# Nanobody substitutions against a Mycoplasmopsis pullorum NifU domain protein

The target was the NIF system FeS cluster assembly NifU N-terminal domain-containing protein of Mycoplasmopsis pullorum.

Target sequence: MHFNPNQAREIIMNNYSYVLKNKTILNQPTTVYSDSCADTLMYEITTQDEHISKIDFNAKGCAIFLASTKILFDLIQNKSFEEALKIIELFQIFVNQQRELNDEELSQISDLWVFYNVKTHLNRVNCALVSANEIKSKLI

Starting nanobody, numbered sequentially: EVQLVESGGGLVQAGGSLRLSCVASGIDLSKNTNAWYRQPPGNERDWVATIIGKVTLYADSVKGRFTVSRDNAKNTLYLQMNSLEPEDTATYYCWDSKNNIWGQGTLVTVSS

Modelled complex:
Amino acid sequence: MHFNPNQAREIIMNNYSYVLKNKTILNQPTTVYSDSCADTLMYEITTQDEHISKIDFNAKGCAIFLASTKILFDLIQNKSFEEALKIIELFQIFVNQQRELNDEELSQISDLWVFYNVKTHLNRVNCALVSANEIKSKLI
Amino acid sequence: EVQLVESGGGLVQAGGSLRLSCVASGIDLSKNTNAWYRQPPGNERDWVATIIGKVTLYADSVKGRFTVSRDNAKNTLYLQMNSLEPEDTATYYCWDSKNNIWGQGTLVTVSS
């Protein structure tokens, strides 16, 4: 599998820029702080019948954290908890390079493919997984 | 307004070929992951093929027979279907990841 690094960087920067330019009104958000850096996530999740109807968020932090949060939340909206948890599990496997994903699995993580190379920079793995780990803990 | 419109479906004999098109408006397909799904009559929607970056991915049942491609200048996703079998009968949908949006579908019927 050969990923285009220029395309990945472009997608990361576009999603990062979107988060910087767009703020959402939150009523009673859950706040998450990264242990090791200044990454902050504030979010509200709306659920119906074990489906994620909507996730609203505001966030501050590094480009990898902001982009992974935006891409993940877009992907899991309107998904069942089971589908969202599967996507998150595959993303964790993918970013940590625990094994190669097959075609169907890679299709399921969709635009999260752009984080294929974060493991070469140890701190970037943590940034990429902040929101994935948080949502997983809430859905279990 | 973001919209996906599929076309190219129809009735074809087994062994035949069809090319489906999915024209996008209001969104740039080249920036996103795009996929084809199909829903056989009375069944759930199944994954068929995905274009992710410059890489193409296929379900085992269609690998070697179907080809997904994208023409960025026409903002169009294609599915070339060869060696069609009756079990390929379904409504085919295109999907765009960014907006999580589906087209209305195009019916493919493969007769024996």

All structures and outcomes here came from a predictive model, and real binding may differ.

## Valine 55 to phenylalanine

The binder's Val55, in CDR2, rested against the target's Met1. Replacing it with phenylalanine was predicted to be neutral, so the starting design remained the incumbent. The ring added contact with target Phe3 and Trp113, but binder Thr33 and Ser97 each lost a hydrogen bond to target Asp111, perhaps cancelling the benefit.

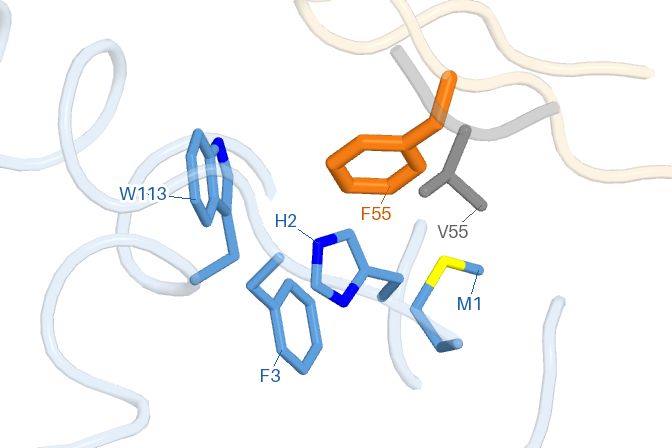
Valine 55 (gray) to phenylalanine (orange), with target Met1, Phe3 and Trp113 in blue. Here and below, any dashes link polar atoms that lie close in one sampled model; the description keeps to bonds found in a majority of the models.

## Leucine 57 to asparagine

Leu57 of CDR2 lay against the target's Met1, Asp103, Leu106 and Ser107. Asparagine brought a large predicted loss and was discarded. The model could not place the mutant reliably, possibly because a polar amide served poorly against the nonpolar methionine and leucine.

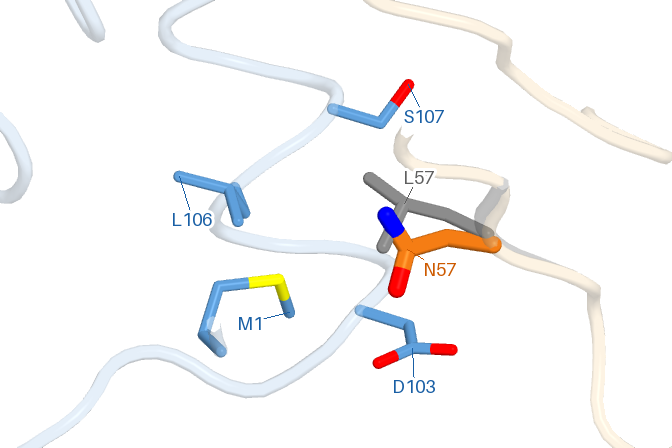
Leucine 57 to asparagine, overlaid on the earlier pose, with target Met1, Asp103, Leu106 and Ser107.

## Asparagine 100 to arginine

In CDR3, Asn100 only grazed the target's loop at Gln77, Asn78 and Lys79. The calculation strongly disfavored arginine, and the incumbent stood. No dependable complex emerged, though a long, positive side chain might have crowded the loop or been repelled by Lys79.

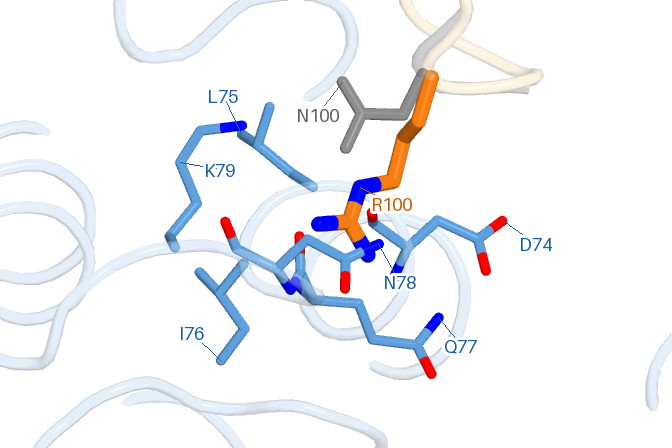
Asparagine 100 to arginine, overlaid on the earlier pose, with target Gln77, Asn78 and Lys79.

## Isoleucine 52 to leucine, leucine 57 to tryptophan and serine 97 to alanine

This mutant combined three substitutions. In CDR2, Ile52 had contacted target Leu106, Ser110 and Trp113, and Leu57 had covered the patch around target Met1 and Leu106. In CDR3, Ser97 had hydrogen-bonded to target Asp111.

The combination was predicted to weaken binding greatly and was dropped. Its placement was uncertain. Added bulk at 57 or the missing hydroxyl at 97 could have mattered, but this mutant could not separate the causes.

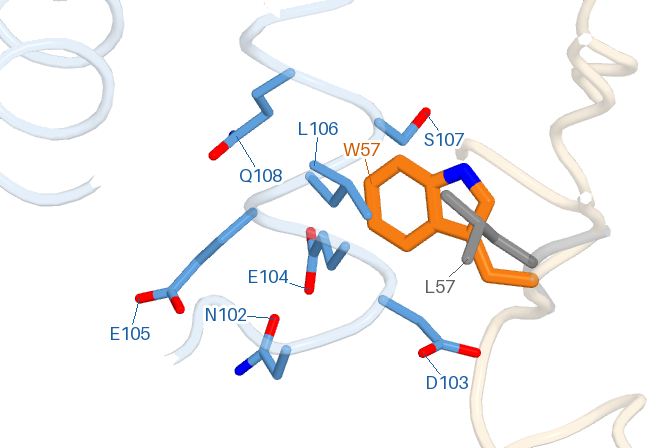
Leucine 57 to tryptophan, overlaid on the earlier pose, with target Asp103, Leu106 and Ser107.

## Isoleucine 52 to leucine

Here Ile52, which sat against target Leu106, Ser110 and Trp113, became leucine on its own. The substitution was predicted to be beneficial, and the mutant became the incumbent.

Leucine kept those contacts and reached target Phe3, while binder Trp95 gained contact with target Leu75. Moving the branch point outward probably improved the fit at the same volume. The triple mutant's predicted loss therefore seemed to involve its other substitutions.

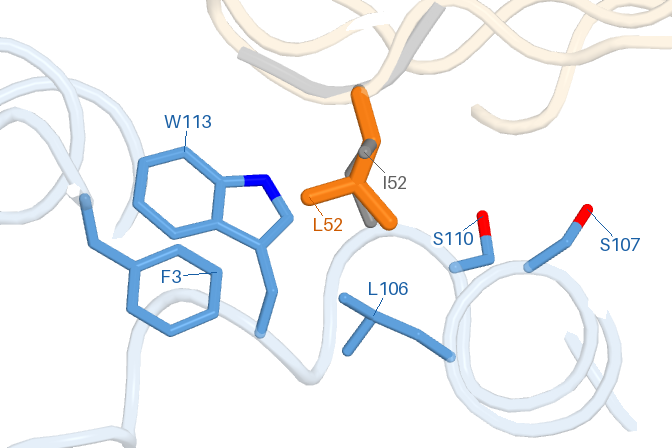
Isoleucine 52 to leucine, with target Phe3, Leu106, Ser110 and Trp113.

## Threonine 33 to isoleucine

Thr33 in CDR1 touched the target's Ser110 and held its Asp111 through side-chain and backbone hydrogen bonds. Isoleucine was predicted to be highly deleterious and was not kept. The binder had no well-defined position, plausibly because a hydrocarbon offered the aspartate no replacement for the hydroxyl.

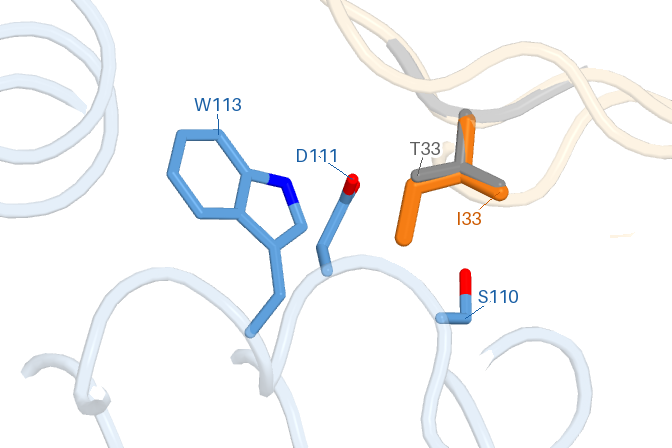
Threonine 33 to isoleucine, overlaid on the earlier pose, with target Ser110 and Asp111.

## Lysine 98 to arginine

Lys98 of CDR3 had formed a salt bridge with target Asp74 in the starting design, but in the incumbent it only brushed Asp74 and Asp111. Arginine gave a predicted gain and was carried forward alongside Leu52. Its only notable contact was a close approach to the target's similarly charged Lys70, so the contacts did not explain the result.

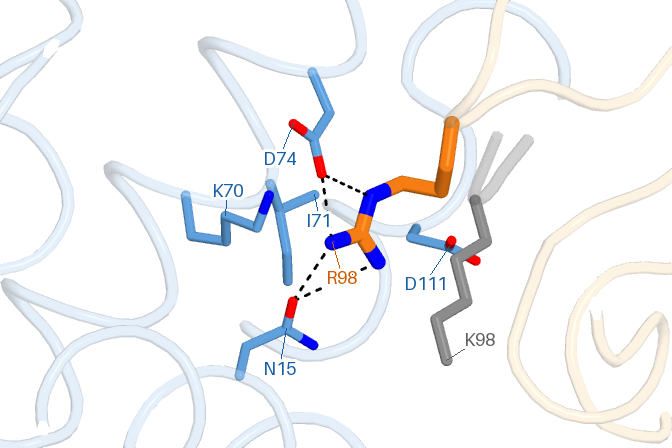
Lysine 98 to arginine, with target Lys70, Asp74 and Asp111.

## Threonine 33 to serine

Serine removed just a methyl group from Thr33, the CDR1 residue bonded to target Asp111 and resting on Ser110. The predicted loss was large, and threonine stayed.

The binder shifted, leaving Ser33 in faint contact with Ser110 and without the Asp111 bonds. Binder Leu52 also left target Leu106, and binder Asn100 lost a hydrogen bond to target Lys79. A hydroxyl alone was apparently insufficient, and the methyl may have helped orient it.

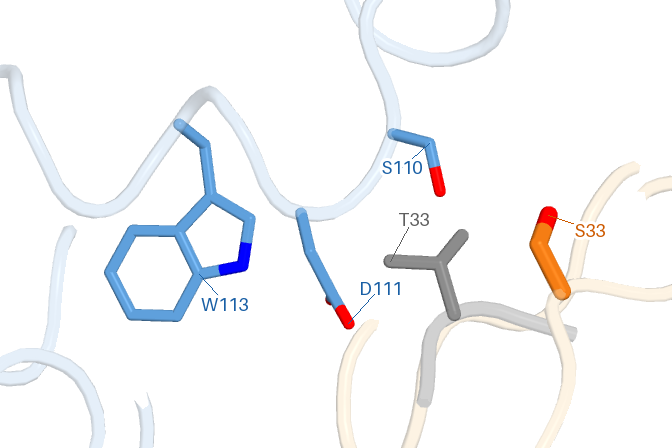
Threonine 33 to serine, with target Ser110, Asp111 and Trp113.

## Asparagine 99 to serine

Asn99 in CDR3 had no persistent contact with the target. Serine was predicted to leave binding about the same and was not adopted. It made no lasting contact either, which probably explained the tolerance, although hydrogen bonds from binder Lys54 to target Gln7 and binder Asn100 to target Lys79 disappeared.

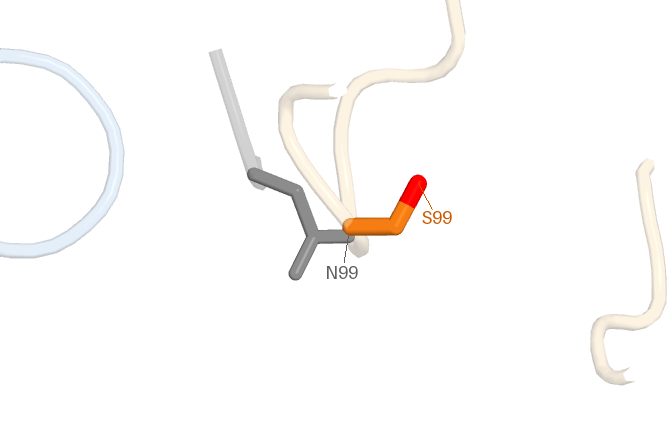
Asparagine 99 to serine, with no target residue near enough to draw.

## Serine 97 to glutamine

By this stage, Ser97 of CDR3 only skimmed target Ser110 and Asp111. Glutamine was disfavored by the calculation, leaving the incumbent in place.

Gln97 contacted target Leu75 and hydrogen-bonded with Lys79, Ser110 and the Gln108 backbone. However, the binder moved, and its Thr33 traded packing on Ser110 and the bonds to Asp111 for a hydrogen bond to Ser110. The new contacts seemingly did not compensate for releasing Asp111.

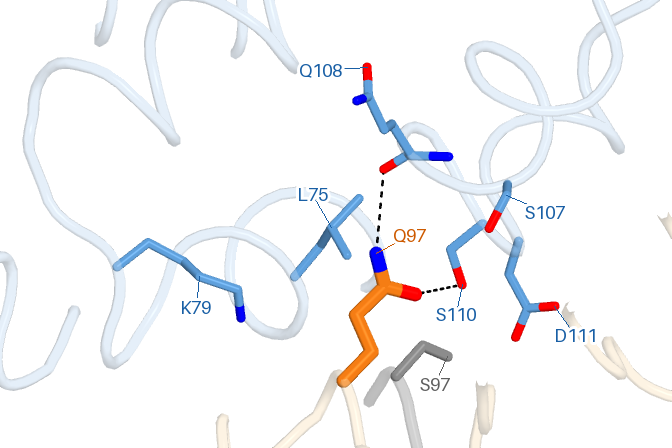
Serine 97 to glutamine, with target Leu75, Lys79, Gln108, Ser110 and Asp111.

## Leucine 57 to phenylalanine

Phenylalanine put a ring where the binder's Leu57 met target Met1, Asp103, Leu106 and Ser107. It was predicted to weaken binding sharply and was set aside. The model found no convincing arrangement, which suggested that the site required a particular shape as well as hydrophobicity.

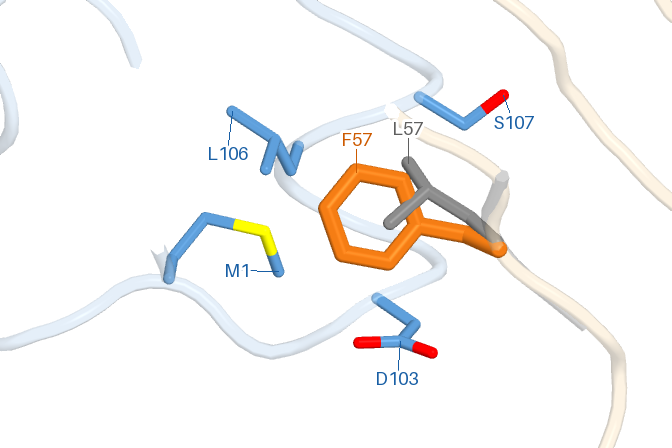
Leucine 57 to phenylalanine, overlaid on the earlier pose, with target Met1, Asp103, Leu106 and Ser107.

## Asparagine 32 to tyrosine

Asn32 in CDR1 made only glancing contact with target Asp111. With tyrosine came a large predicted loss, so asparagine was retained. The complex could not be modelled reliably, and the slight original contact offered little explanation. The ring may have disturbed the neighboring binder Thr33.

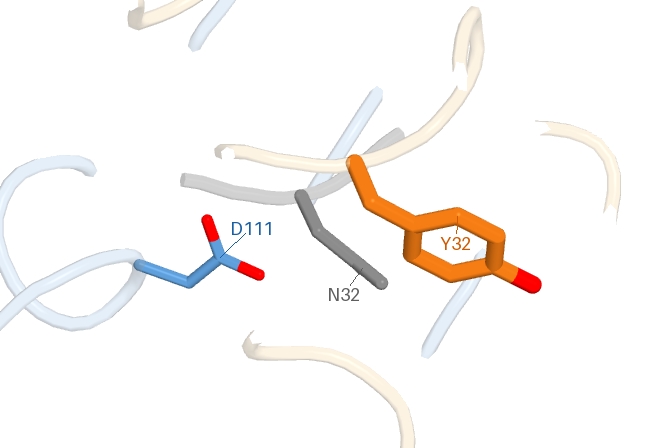
Asparagine 32 to tyrosine, with target Asp111.

## Leucine 52 to phenylalanine

The incumbent's Leu52 nestled against target Leu106, Ser110 and Trp113. Phenylalanine was strongly disfavored by the calculation and went no further.

The ring touched target Phe3, Leu106 and Trp113 but no longer Ser110. Binder Lys54 and Asn100 lost hydrogen bonds to target Gln7 and Gln77, respectively, and binder Arg98 moved away from target Lys70. The larger side chain probably altered how the whole binder sat.

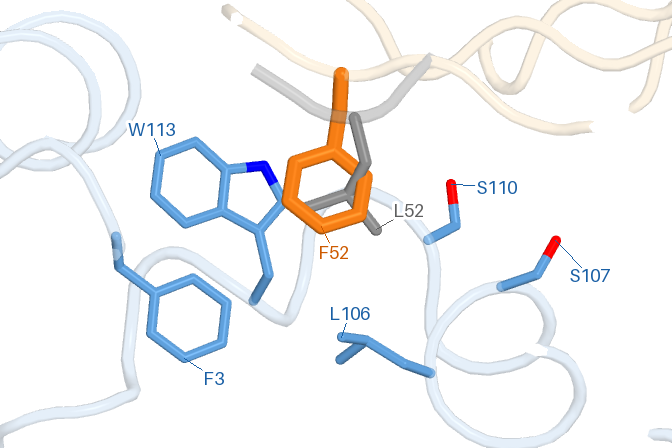
Leucine 52 to phenylalanine, with target Phe3, Leu106, Ser110 and Trp113.

## Threonine 33 to asparagine, threonine 50 to serine and glycine 53 to threonine

Before these substitutions, Thr33 of CDR1 touched target Ser110 and bonded to Asp111. In CDR2, Thr50 both touched and hydrogen-bonded to target Ser107, while Gly53 grazed target Gln7 and Trp113. Together the changes were predicted to strengthen binding, and all three entered the incumbent.

The binder settled differently. Asn33 hydrogen-bonded to Ser110, and Ser50 kept the bond to Ser107. Thr53 lay against target Ile11 and took over the side-chain and backbone bonds to Asp111. Binder Lys54 gained a salt bridge with target Glu10 and contact with Ile11, and binder Val55 reached Trp113. In exchange, binder Trp47 lost its hydrogen bond to Ser107, and binder Leu52 left Leu106 and Trp113.

Giving Asp111 a new partner may have freed position 33 to change, but no substitution could be credited individually.

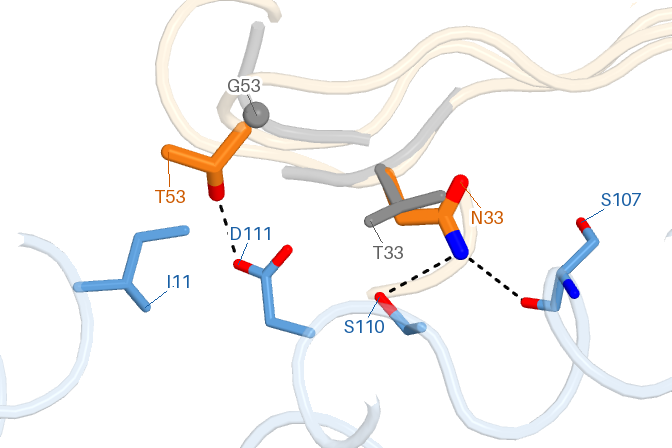
Threonine 33 to asparagine and glycine 53 to threonine, the old binder overlaid on the new pose, with target Ile11, Ser110 and Asp111.

## Leucine 52 to arginine

The binder's Leu52 now rested only on target Ser110. Even so, arginine was predicted to be severely deleterious, and leucine stayed. No trustworthy pose resulted. As with phenylalanine, size was a likely problem, here compounded by a charge near nonpolar target residues.

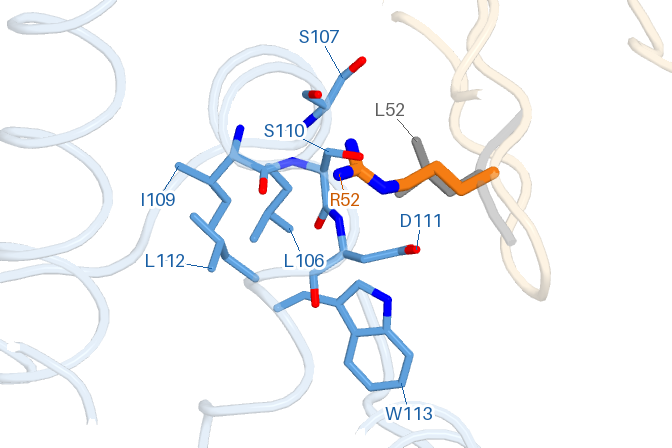
Leucine 52 to arginine, overlaid on the earlier pose, with target Leu106, Ser110 and Trp113.

## Leucine 57 to valine

Valine shortened the binder's Leu57, which still spanned target Met1, Asp103, Leu106 and Ser107. A large predicted loss ruled it out. Val57 reached only Met1, binder Asp60 approached the similarly charged target Asp103, and binder Asn100 lost its packing against target Lys79. Valine was apparently too short to fill the site.

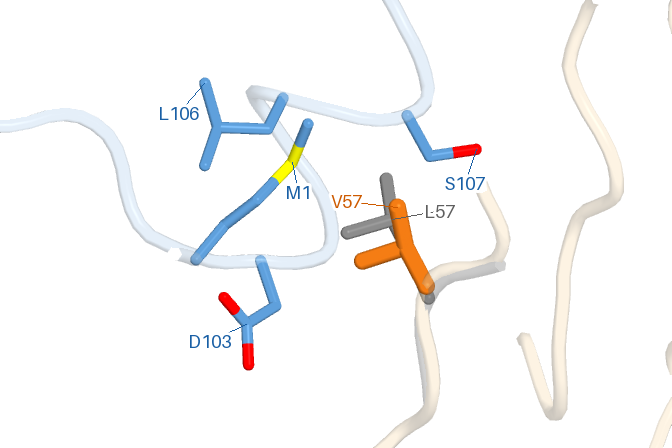
Leucine 57 to valine, with target Met1, Asp103, Leu106 and Ser107.

## What the predictions favored

The best design carried Asn33, Ser50, Leu52, Thr53 and Arg98. It showed a large predicted gain over the start, with a confidently modelled interface.

Final sequence: EVQLVESGGGLVQAGGSLRLSCVASGIDLSKNNNAWYRQPPGNERDWVASILTKVTLYADSVKGRFTVSRDNAKNTLYLQMNSLEPEDTATYYCWDSRNNIWGQGTLVTVSS

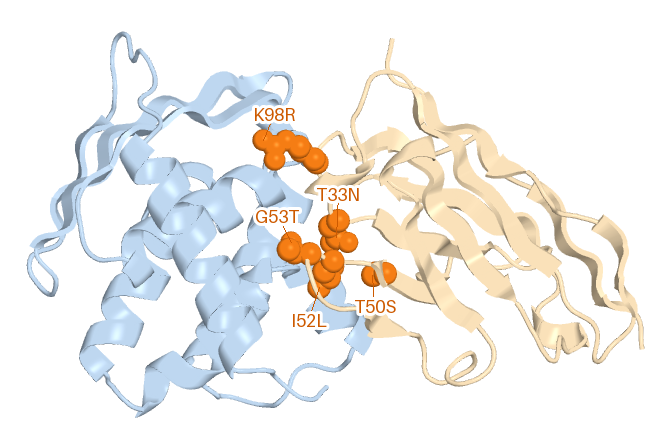
The final complex, with the target pale blue, the binder pale orange and substituted side chains as orange spheres.

The predictions favored medium-sized aliphatic side chains in CDR2, namely Leu57 across target Met1, Asp103, Leu106 and Ser107, and Leu52 against target Ser110. They also favored designs that gave target Asp111 a hydrogen-bonding partner, first binder Thr33 and later Thr53. The small polar Asn33 and Ser50 bonded to target Ser110 and Ser107.

Around this center, framework Trp47 covered target Asp103, Glu104 and Ser107, and binder Val55 met target Met1 and Trp113. The positively charged Lys54, Lys63 and Arg98 paired with target Glu10, Asp103 and Asp74, respectively, while binder Ser97, Arg98 and Asn100 held the target's Asn78–Lys79 loop. Of these, Trp47, Lys54 and Lys63 were never varied.

The calculation disfavored polar, shorter or aromatic replacements at 57, bulky or charged ones at 52, and larger side chains at 32, 97 and 100, even where the original hardly reached the target. Extra local contacts brought no predicted gain when they came at the cost of the hydrogen bonds to Asp111.